# Substitutions in a minibinder against a Chloroflexota cytochrome c

Target, cytochrome c from a Chloroflexota bacterium: MRRLVFWLALLGIALAACATNNTNSLPTDYASLAPPPGILDSPDAIAQGRVLFLQDCAACHGVRGDGRGKMRATFGPPPANFTDPVLRVQRTPQYLFWRISEGGRVEPFRAQGSIMPAWKYQLSEAERWQLVAFLRTLAP

Starting binder, 72 residues: SEEEREELSIRVLTKSFLAQNAAIDHGAPPEDRKKFREIHRRVALNELEIPLDDLEEMLAAAEAYIAEMAAQ

Structure prediction before any mutation:
Amino acid sequence: MRRLVFWLALLGIALAACATNNTNSLPTDYASLAPPPGILDSPDAIAQGRVLFLQDCAACHGVRGDGRGKMRATFGPPPANFTDPVLRVQRTPQYLFWRISEGGRVEPFRAQGSIMPAWKYQLSEAERWQLVAFLRTLAP
Amino acid sequence: SEEEREELSIRVLTKSFLAQNAAIDHGAPPEDRKKFREIHRRVALNELEIPLDDLEEMLAAAEAYIAEMAAQ
Repeated sequence: MRRLVFWLALLGIALAACATNNTNSLPTDYASLAPPPGILDSPDAIAQGRVLFLQDCAACHGVRGDGRGKMRATFGPPPANFTDPVLRVQRTPQYLFWRISEGGRVEPFRAQGSIMPAWKYQLSEAERWQLVAFLRTLAP
Repeated sequence: SEEEREELSIRVLTKSFLAQNAAIDHGAPPEDRKKFREIHRRVALNELEIPLDDLEEMLAAAEAYIAEMAAQ
């Protein structure tokens, strides 16, 4: 009887090991990135990020970053509203860097018909972090 | 007309983005992405009330590029 109870206890432990749910996670390569030290609060990085945003992003995202730029209604998902404080808490610097880097060329945004370019092909890593620094200033 | 200019500007902005995406998808030389990014920036910043003929030329260039890439 002691050995039968031991086998039943071992069988019960094995059932807990199979559940991983990571379907909406930021890709591991991006989640592990660290911004250059101090860049997110650097006034120079924020100022440069603003310049890049107005030139490359504001036509869709709006000059105030409210997601209401003149191109916003053309295709796919609406542009993000960076002035929403709920979205700022939910969207880490690594998430924003991922979205800028890969644009609408990764799922689920590709399937939704996003036309946002993958900015990693045109903006340096530093420039993409400068954009992140600026975007973080738009929410109260 | 001002309405015609605005309509054409929105089409150029959209097609310049799509042309940049086509260049990325096909591994085209970086100069192709840079060309359409500059078209996008010029129109997006609304610099100097771009003439209608220039907007039409920009639109045609972006559309032809997208079609060329799709034929590969």

The binder's first helix lay against target loops carrying M71, F75, R105, I115 and P117 and reached W119, Y121 and Q122. Its second helix faced target Q55, D56 and Q122. Every structure and every effect on binding described here was computed, not measured.

## L18->F and A44->R

Binder L18 rested on target I115, while binder A44 only grazed target Q55 and A59. The variant was predicted to bind far more weakly than the start. It had no reliable docked position, so although either larger side chain might have crowded the interface, the cause remained unclear.

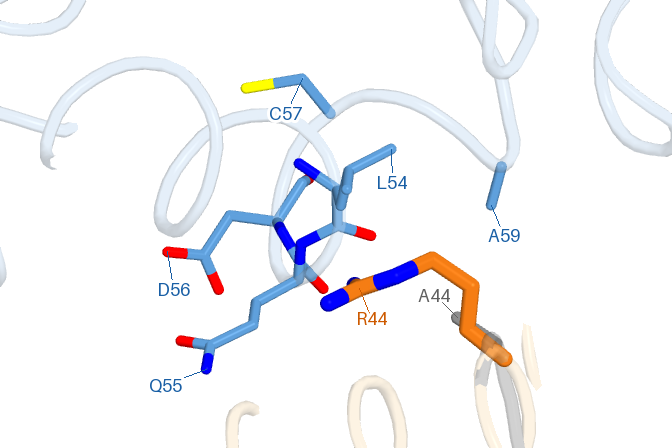
A44->R overlaid on the earlier pose near target Q55, D56 and A59, with the old side chain gray, the new one orange and target residues blue. Here and below, any dashes link polar atoms that lie close in one sampled model; the text goes by what most predictions agree on, which may be fewer bonds.

## L18->Q

Here the leucine against target I115 became glutamine, with nothing else changed. Tighter binding was predicted, making this the best design so far. Q18 touched both target I115 and F75, and the backbone of binder R33 gained a hydrogen bond to target Q122. A flexible, polar-tipped side chain may suit the edge of this hydrophobic patch.

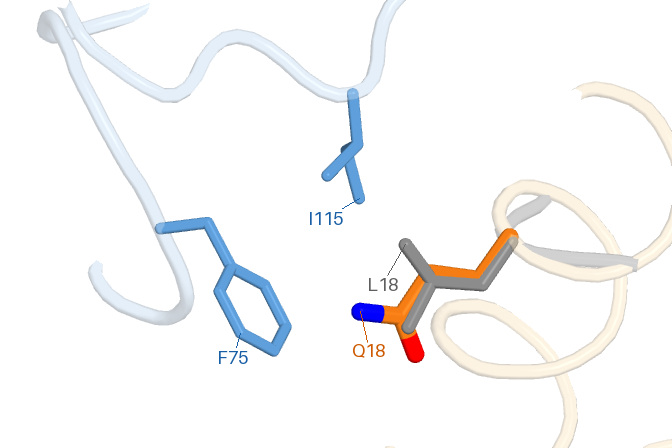
L18->Q beside target F75 and I115.

## F17->M and R33->L

Binder F17 sat among target C60, M71, I115, P117 and W119. Binder R33 lay against target Y121 and Q122 and hydrogen-bonded to both. Replacing the pair weakened predicted binding. M17 no longer reached W119, and L33 kept only its packing against Q122. Either loss could have mattered.

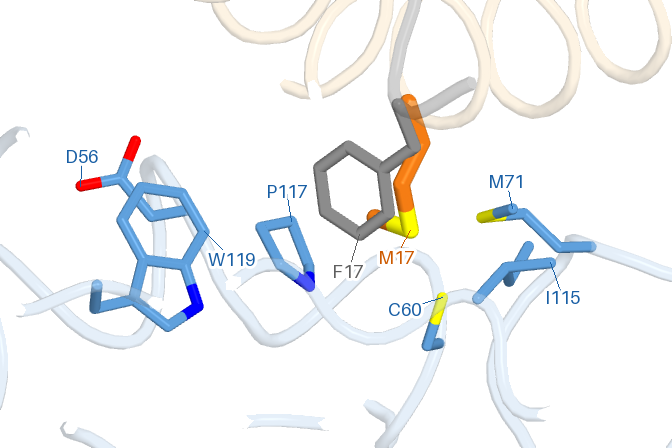
F17->M among target M71, I115, P117 and W119.

## V12->I and K34->R

Binder V12 had no lasting target contact, and K34 just brushed target Q122. This variant was predicted to bind more tightly and became the best design so far, retaining Q18. The contacts were essentially unchanged and did not explain the gain.

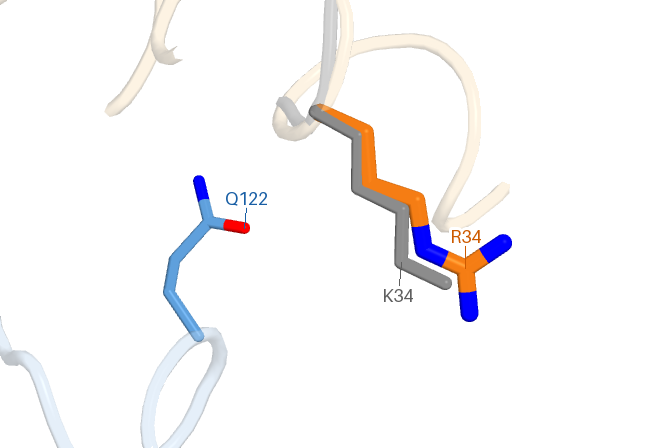
K34->R near target Q122.

## Q20->R

Binder Q20 formed a hydrogen bond with target Q122. With arginine there, predicted binding was much weaker. R20 kept that bond and leaned on target W119, but binder F17 lost W119 and binder R33 lost its bond to the target Y121 backbone. The longer side chain probably disturbed its neighbors.

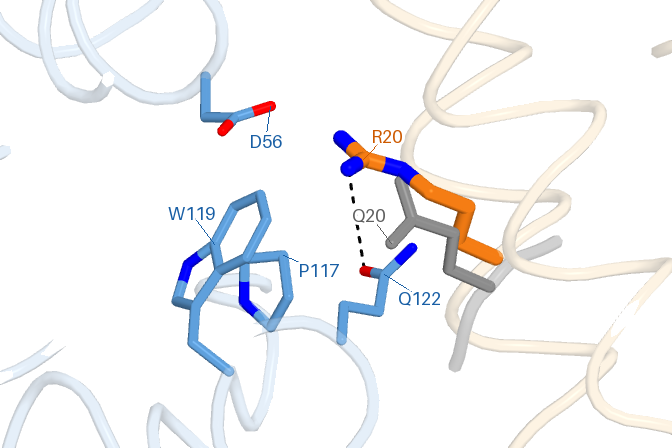
Q20->R near target W119 and Q122.

## L13->A and L48->D

Binder L13 touched target A59, K70 and M71, whereas L48 had no stable contact. The pair was predicted to bind more tightly, and both substitutions joined the best design so far.

A13 touched only M71. Binder S9 and V43 now reached M71 too, H40 lost it, and T14 gained target I115. The smaller residue may have let the helices settle differently, although its effect was never separated from that of D48.

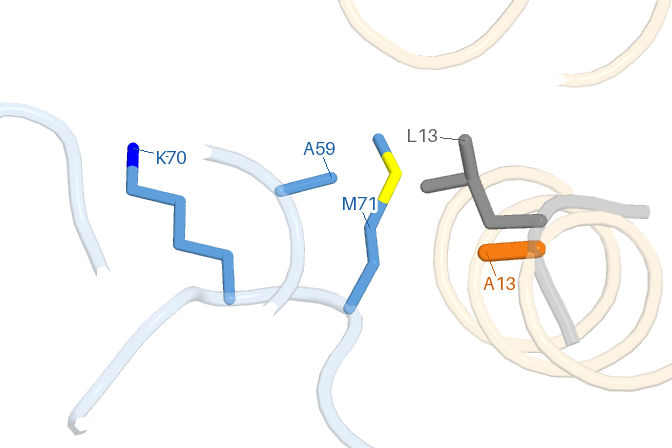
L13->A beside target A59, K70 and M71.

## D25->F

Binder D25 formed salt bridges with target R105 and R110. Phenylalanine was predicted to weaken binding sharply. F25 found no lasting contact, and binder N21 lost its packing against R105, though I24 gained some. Removing the negative charge that paired with two arginines was the likely cause.

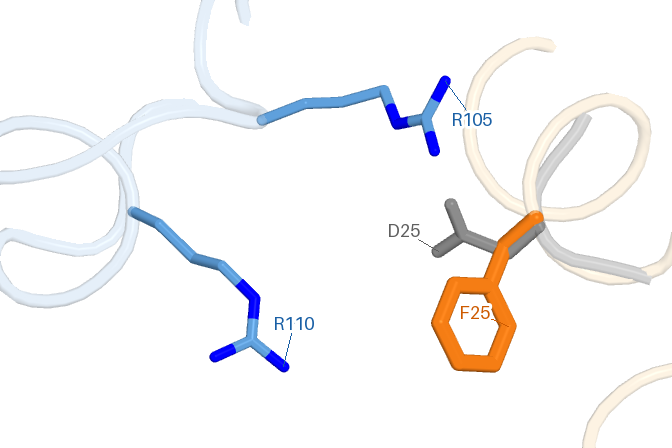
D25->F near target R105 and R110.

## S9->A

Binder S9 lay against target M71. Alanine left predicted binding about the same, so serine stayed. A9 also touched M71, suggesting that the hydroxyl added little.

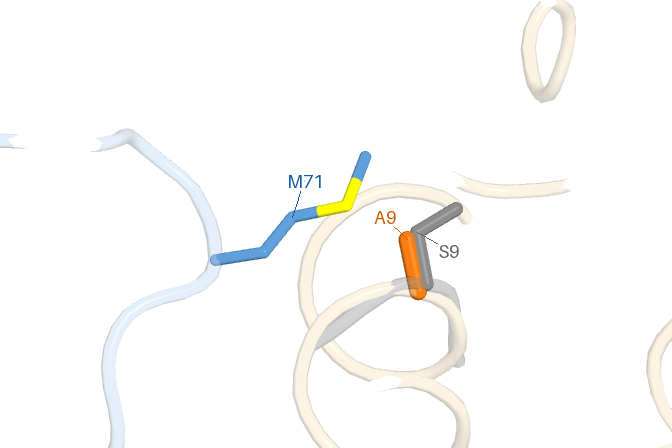
S9->A beside target M71.

## F17->I

Binder F17 now covered target I115, P117 and W119. The isoleucine variant was predicted to bind more weakly. Like methionine earlier, I17 kept I115 and P117 but missed W119. Binder D25 also lost its salt bridge to target R110. Hydrophobicity alone seemed insufficient without the ring's reach and flat face.

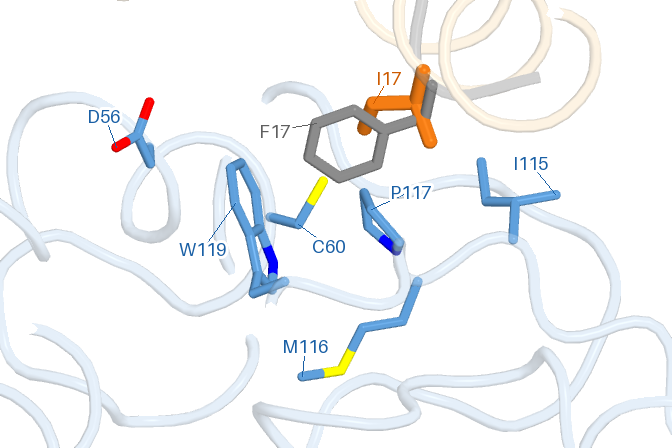
F17->I among target I115, P117 and W119.

## A13->V and R37->I

Binder A13 touched target M71. Binder R37 formed a salt bridge with target D56, lay against W119 and Q122, and hydrogen-bonded to the Q122 backbone. Together the substitutions gave far weaker predicted binding.

V13 still touched M71, but I37 retained only the Q122 packing. Binder Q20, R33 and R41 each lost a hydrogen bond, while H40 gained one to the target D56 backbone. Disruption of the polar network was a plausible cause, though valine may have contributed.

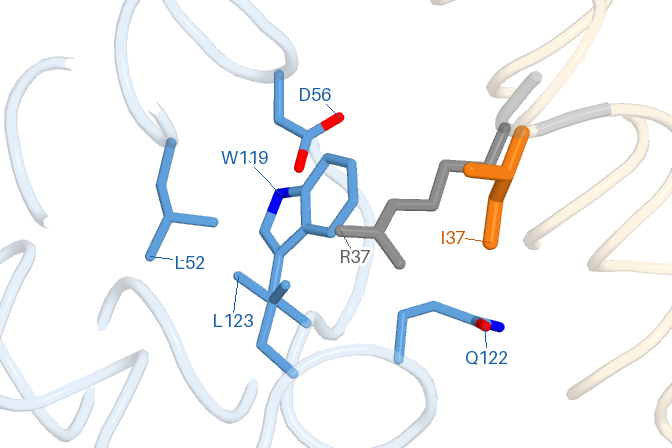
R37->I near target D56, W119 and Q122.

## I24->T

Binder I24 rested on target Y121. Threonine made little difference to predicted binding and was not kept. T24 preserved the contact, perhaps because it is also beta-branched. Binder R33 lost its hydrogen bonds to target Y121 and Q122, so those bonds alone were apparently not essential.

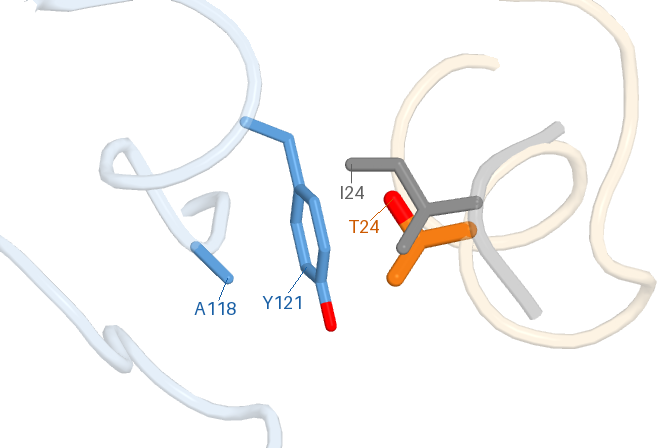
I24->T near target A118 and Y121.

## R33->Y and H40->Y

Binder R33 packed against and hydrogen-bonded to target Y121 and Q122, while H40 skimmed target Q55, D56 and A59. The double tyrosine variant was predicted to bind more weakly. Y40 settled against D56 and A59, and Y33 kept the packing without the hydrogen bonds. Binder R37 also lost its bond to the Q122 backbone, a loss the added packing may not have offset.

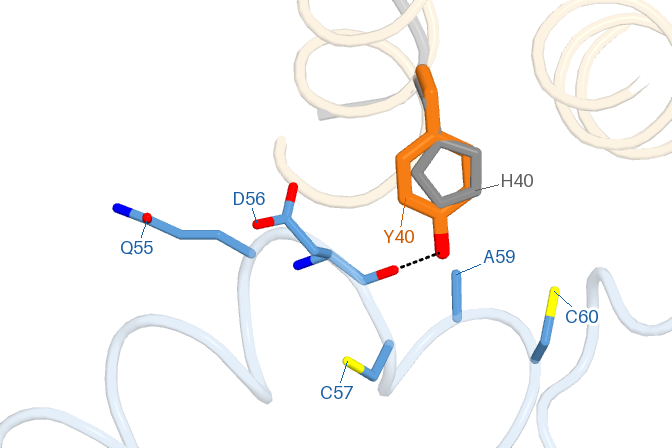
H40->Y near target Q55, D56 and A59.

## I12->V and I24->T

Binder I12, which had no lasting target contact, reverted to valine, and I24, on target Y121, again became threonine. Predicted binding was about level, and neither substitution was adopted. V12 stayed clear of the target and T24 kept Y121. Since threonine alone had been neutral, this hinted that the earlier gain owed more to K34->R than to V12->I.

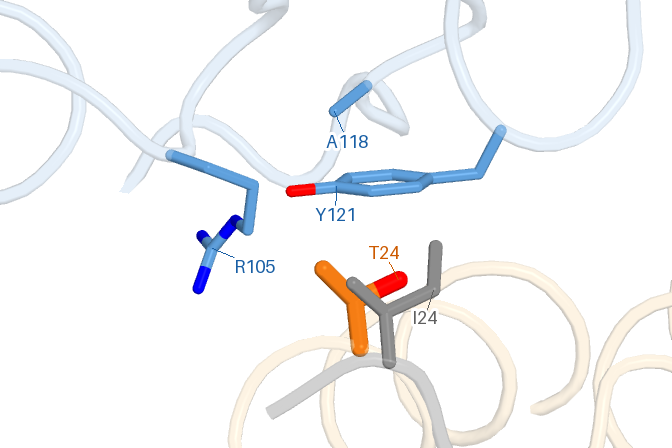
I24->T near target R105, A118 and Y121.

## I66->V

Binder I66, in the third helix, had no stable contact with the target. Predicted binding was essentially unchanged, and isoleucine stayed. V66 was likewise away from the interface, which probably explained the tolerance.

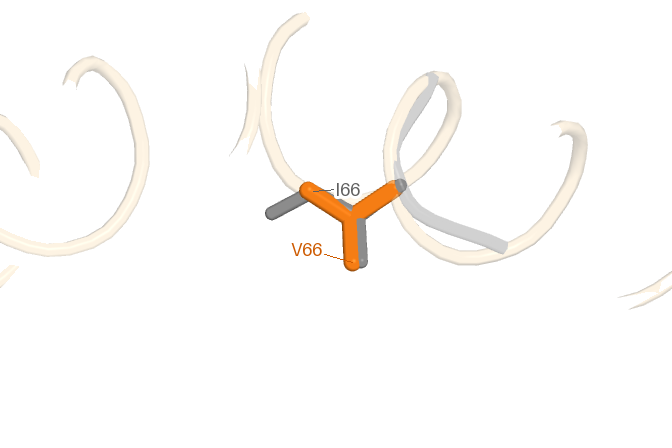
I66->V, with no target residue close enough to be drawn.

## R33->K and L45->F

Binder R33 engaged target Y121 and Q122, and L45 lay against target Q55. Weaker binding was predicted for this pair. F45 added target L54. K33 kept the charge, the packing and its own backbone bond to Q122, but lost the bond to the Y121 backbone, and binder R37 lost its bond to the Q122 backbone. Lysine may be a poor stand-in for arginine here, though F45 could also have been responsible.

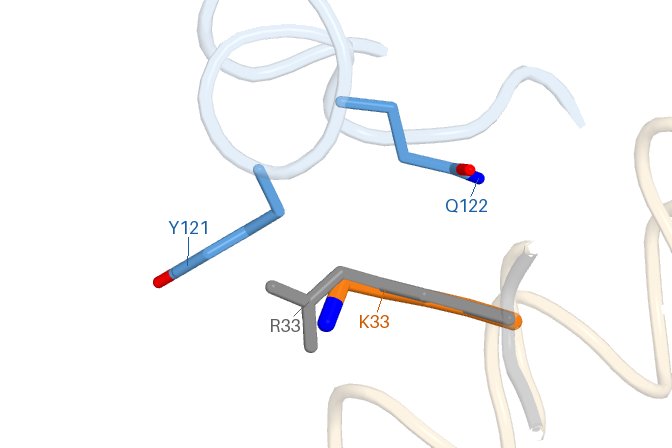
R33->K beside target Y121 and Q122.

## S9->A and R33->Y

Binder S9 touched target M71, and R33 held target Y121 and Q122. The combination was predicted to bind more weakly. A9 only grazed M71, Y33 packed without hydrogen bonding, and binder R37 again lost its bond to the Q122 backbone. Because S9->A alone had been neutral, the tyrosine was the likelier cause.

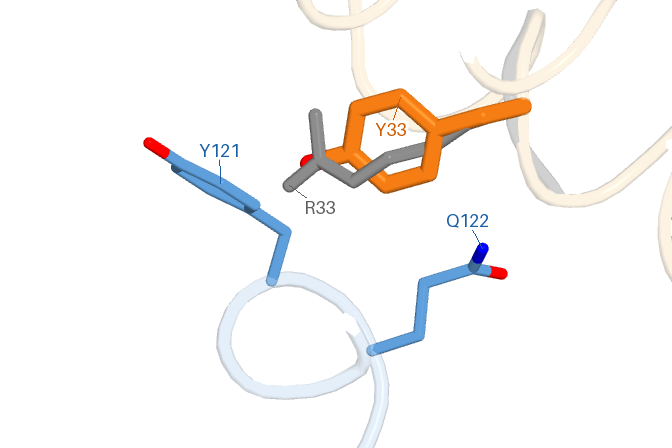
R33->Y beside target Y121 and Q122.

## Q18->Y

Binder Q18 at this point rested on target I115. Tyrosine weakened predicted binding, even though Y18 touched both I115 and F75. The contacts did not explain this, but together with the earlier phenylalanine variant it suggested that an aromatic ring fits poorly here.

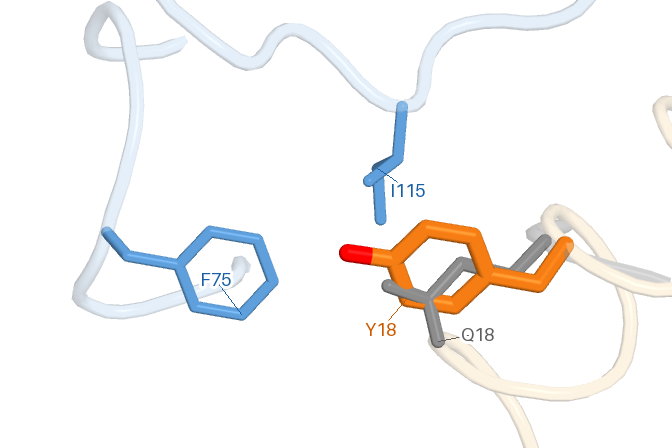
Q18->Y beside target F75 and I115.

## The overall best design

Final binder: SEEEREELSIRIATKSFQAQNAAIDHGAPPEDRRKFREIHRRVALNEDEIPLDDLEEMLAAAEAYIAEMAAQ

This design carried V12->I, L13->A, L18->Q, K34->R and L48->D. It was predicted to bind far more tightly than the start, with a confidently modelled interface.

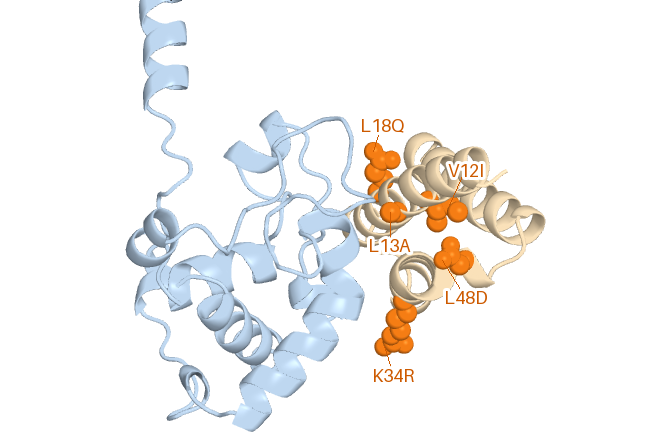
The final complex, with the target pale blue, the binder pale orange and side chains that differ from the start as orange spheres.

## What this target wants from a binder

The predictions favored a hydrophobic center flanked by well-matched polar groups. On the binder's first helix, that meant the F17 ring across target I115, P117 and W119, glutamine at 18 beside target I115, Q20 bonded to target Q122, and acidic D25 facing target R105 and R110. Alanine at 13, against target M71, was favored in combination with D48.

On the second helix, they favored arginine at 33 against target Y121 and Q122, and at 37 bridging target D56 and Q122, although both were only replaced alongside other substitutions. Binder R41 also engaged target Q55 and D56 but was never varied. Conservative changes at binder positions 9, 12, 24 and 66 were tolerated.

The predictions argued against losing the ring at 17 or the charge at 25, and against placing an aromatic at 18 or arginine at 20. Bulkier side chains sometimes touched more of the target and were still predicted to bind more weakly.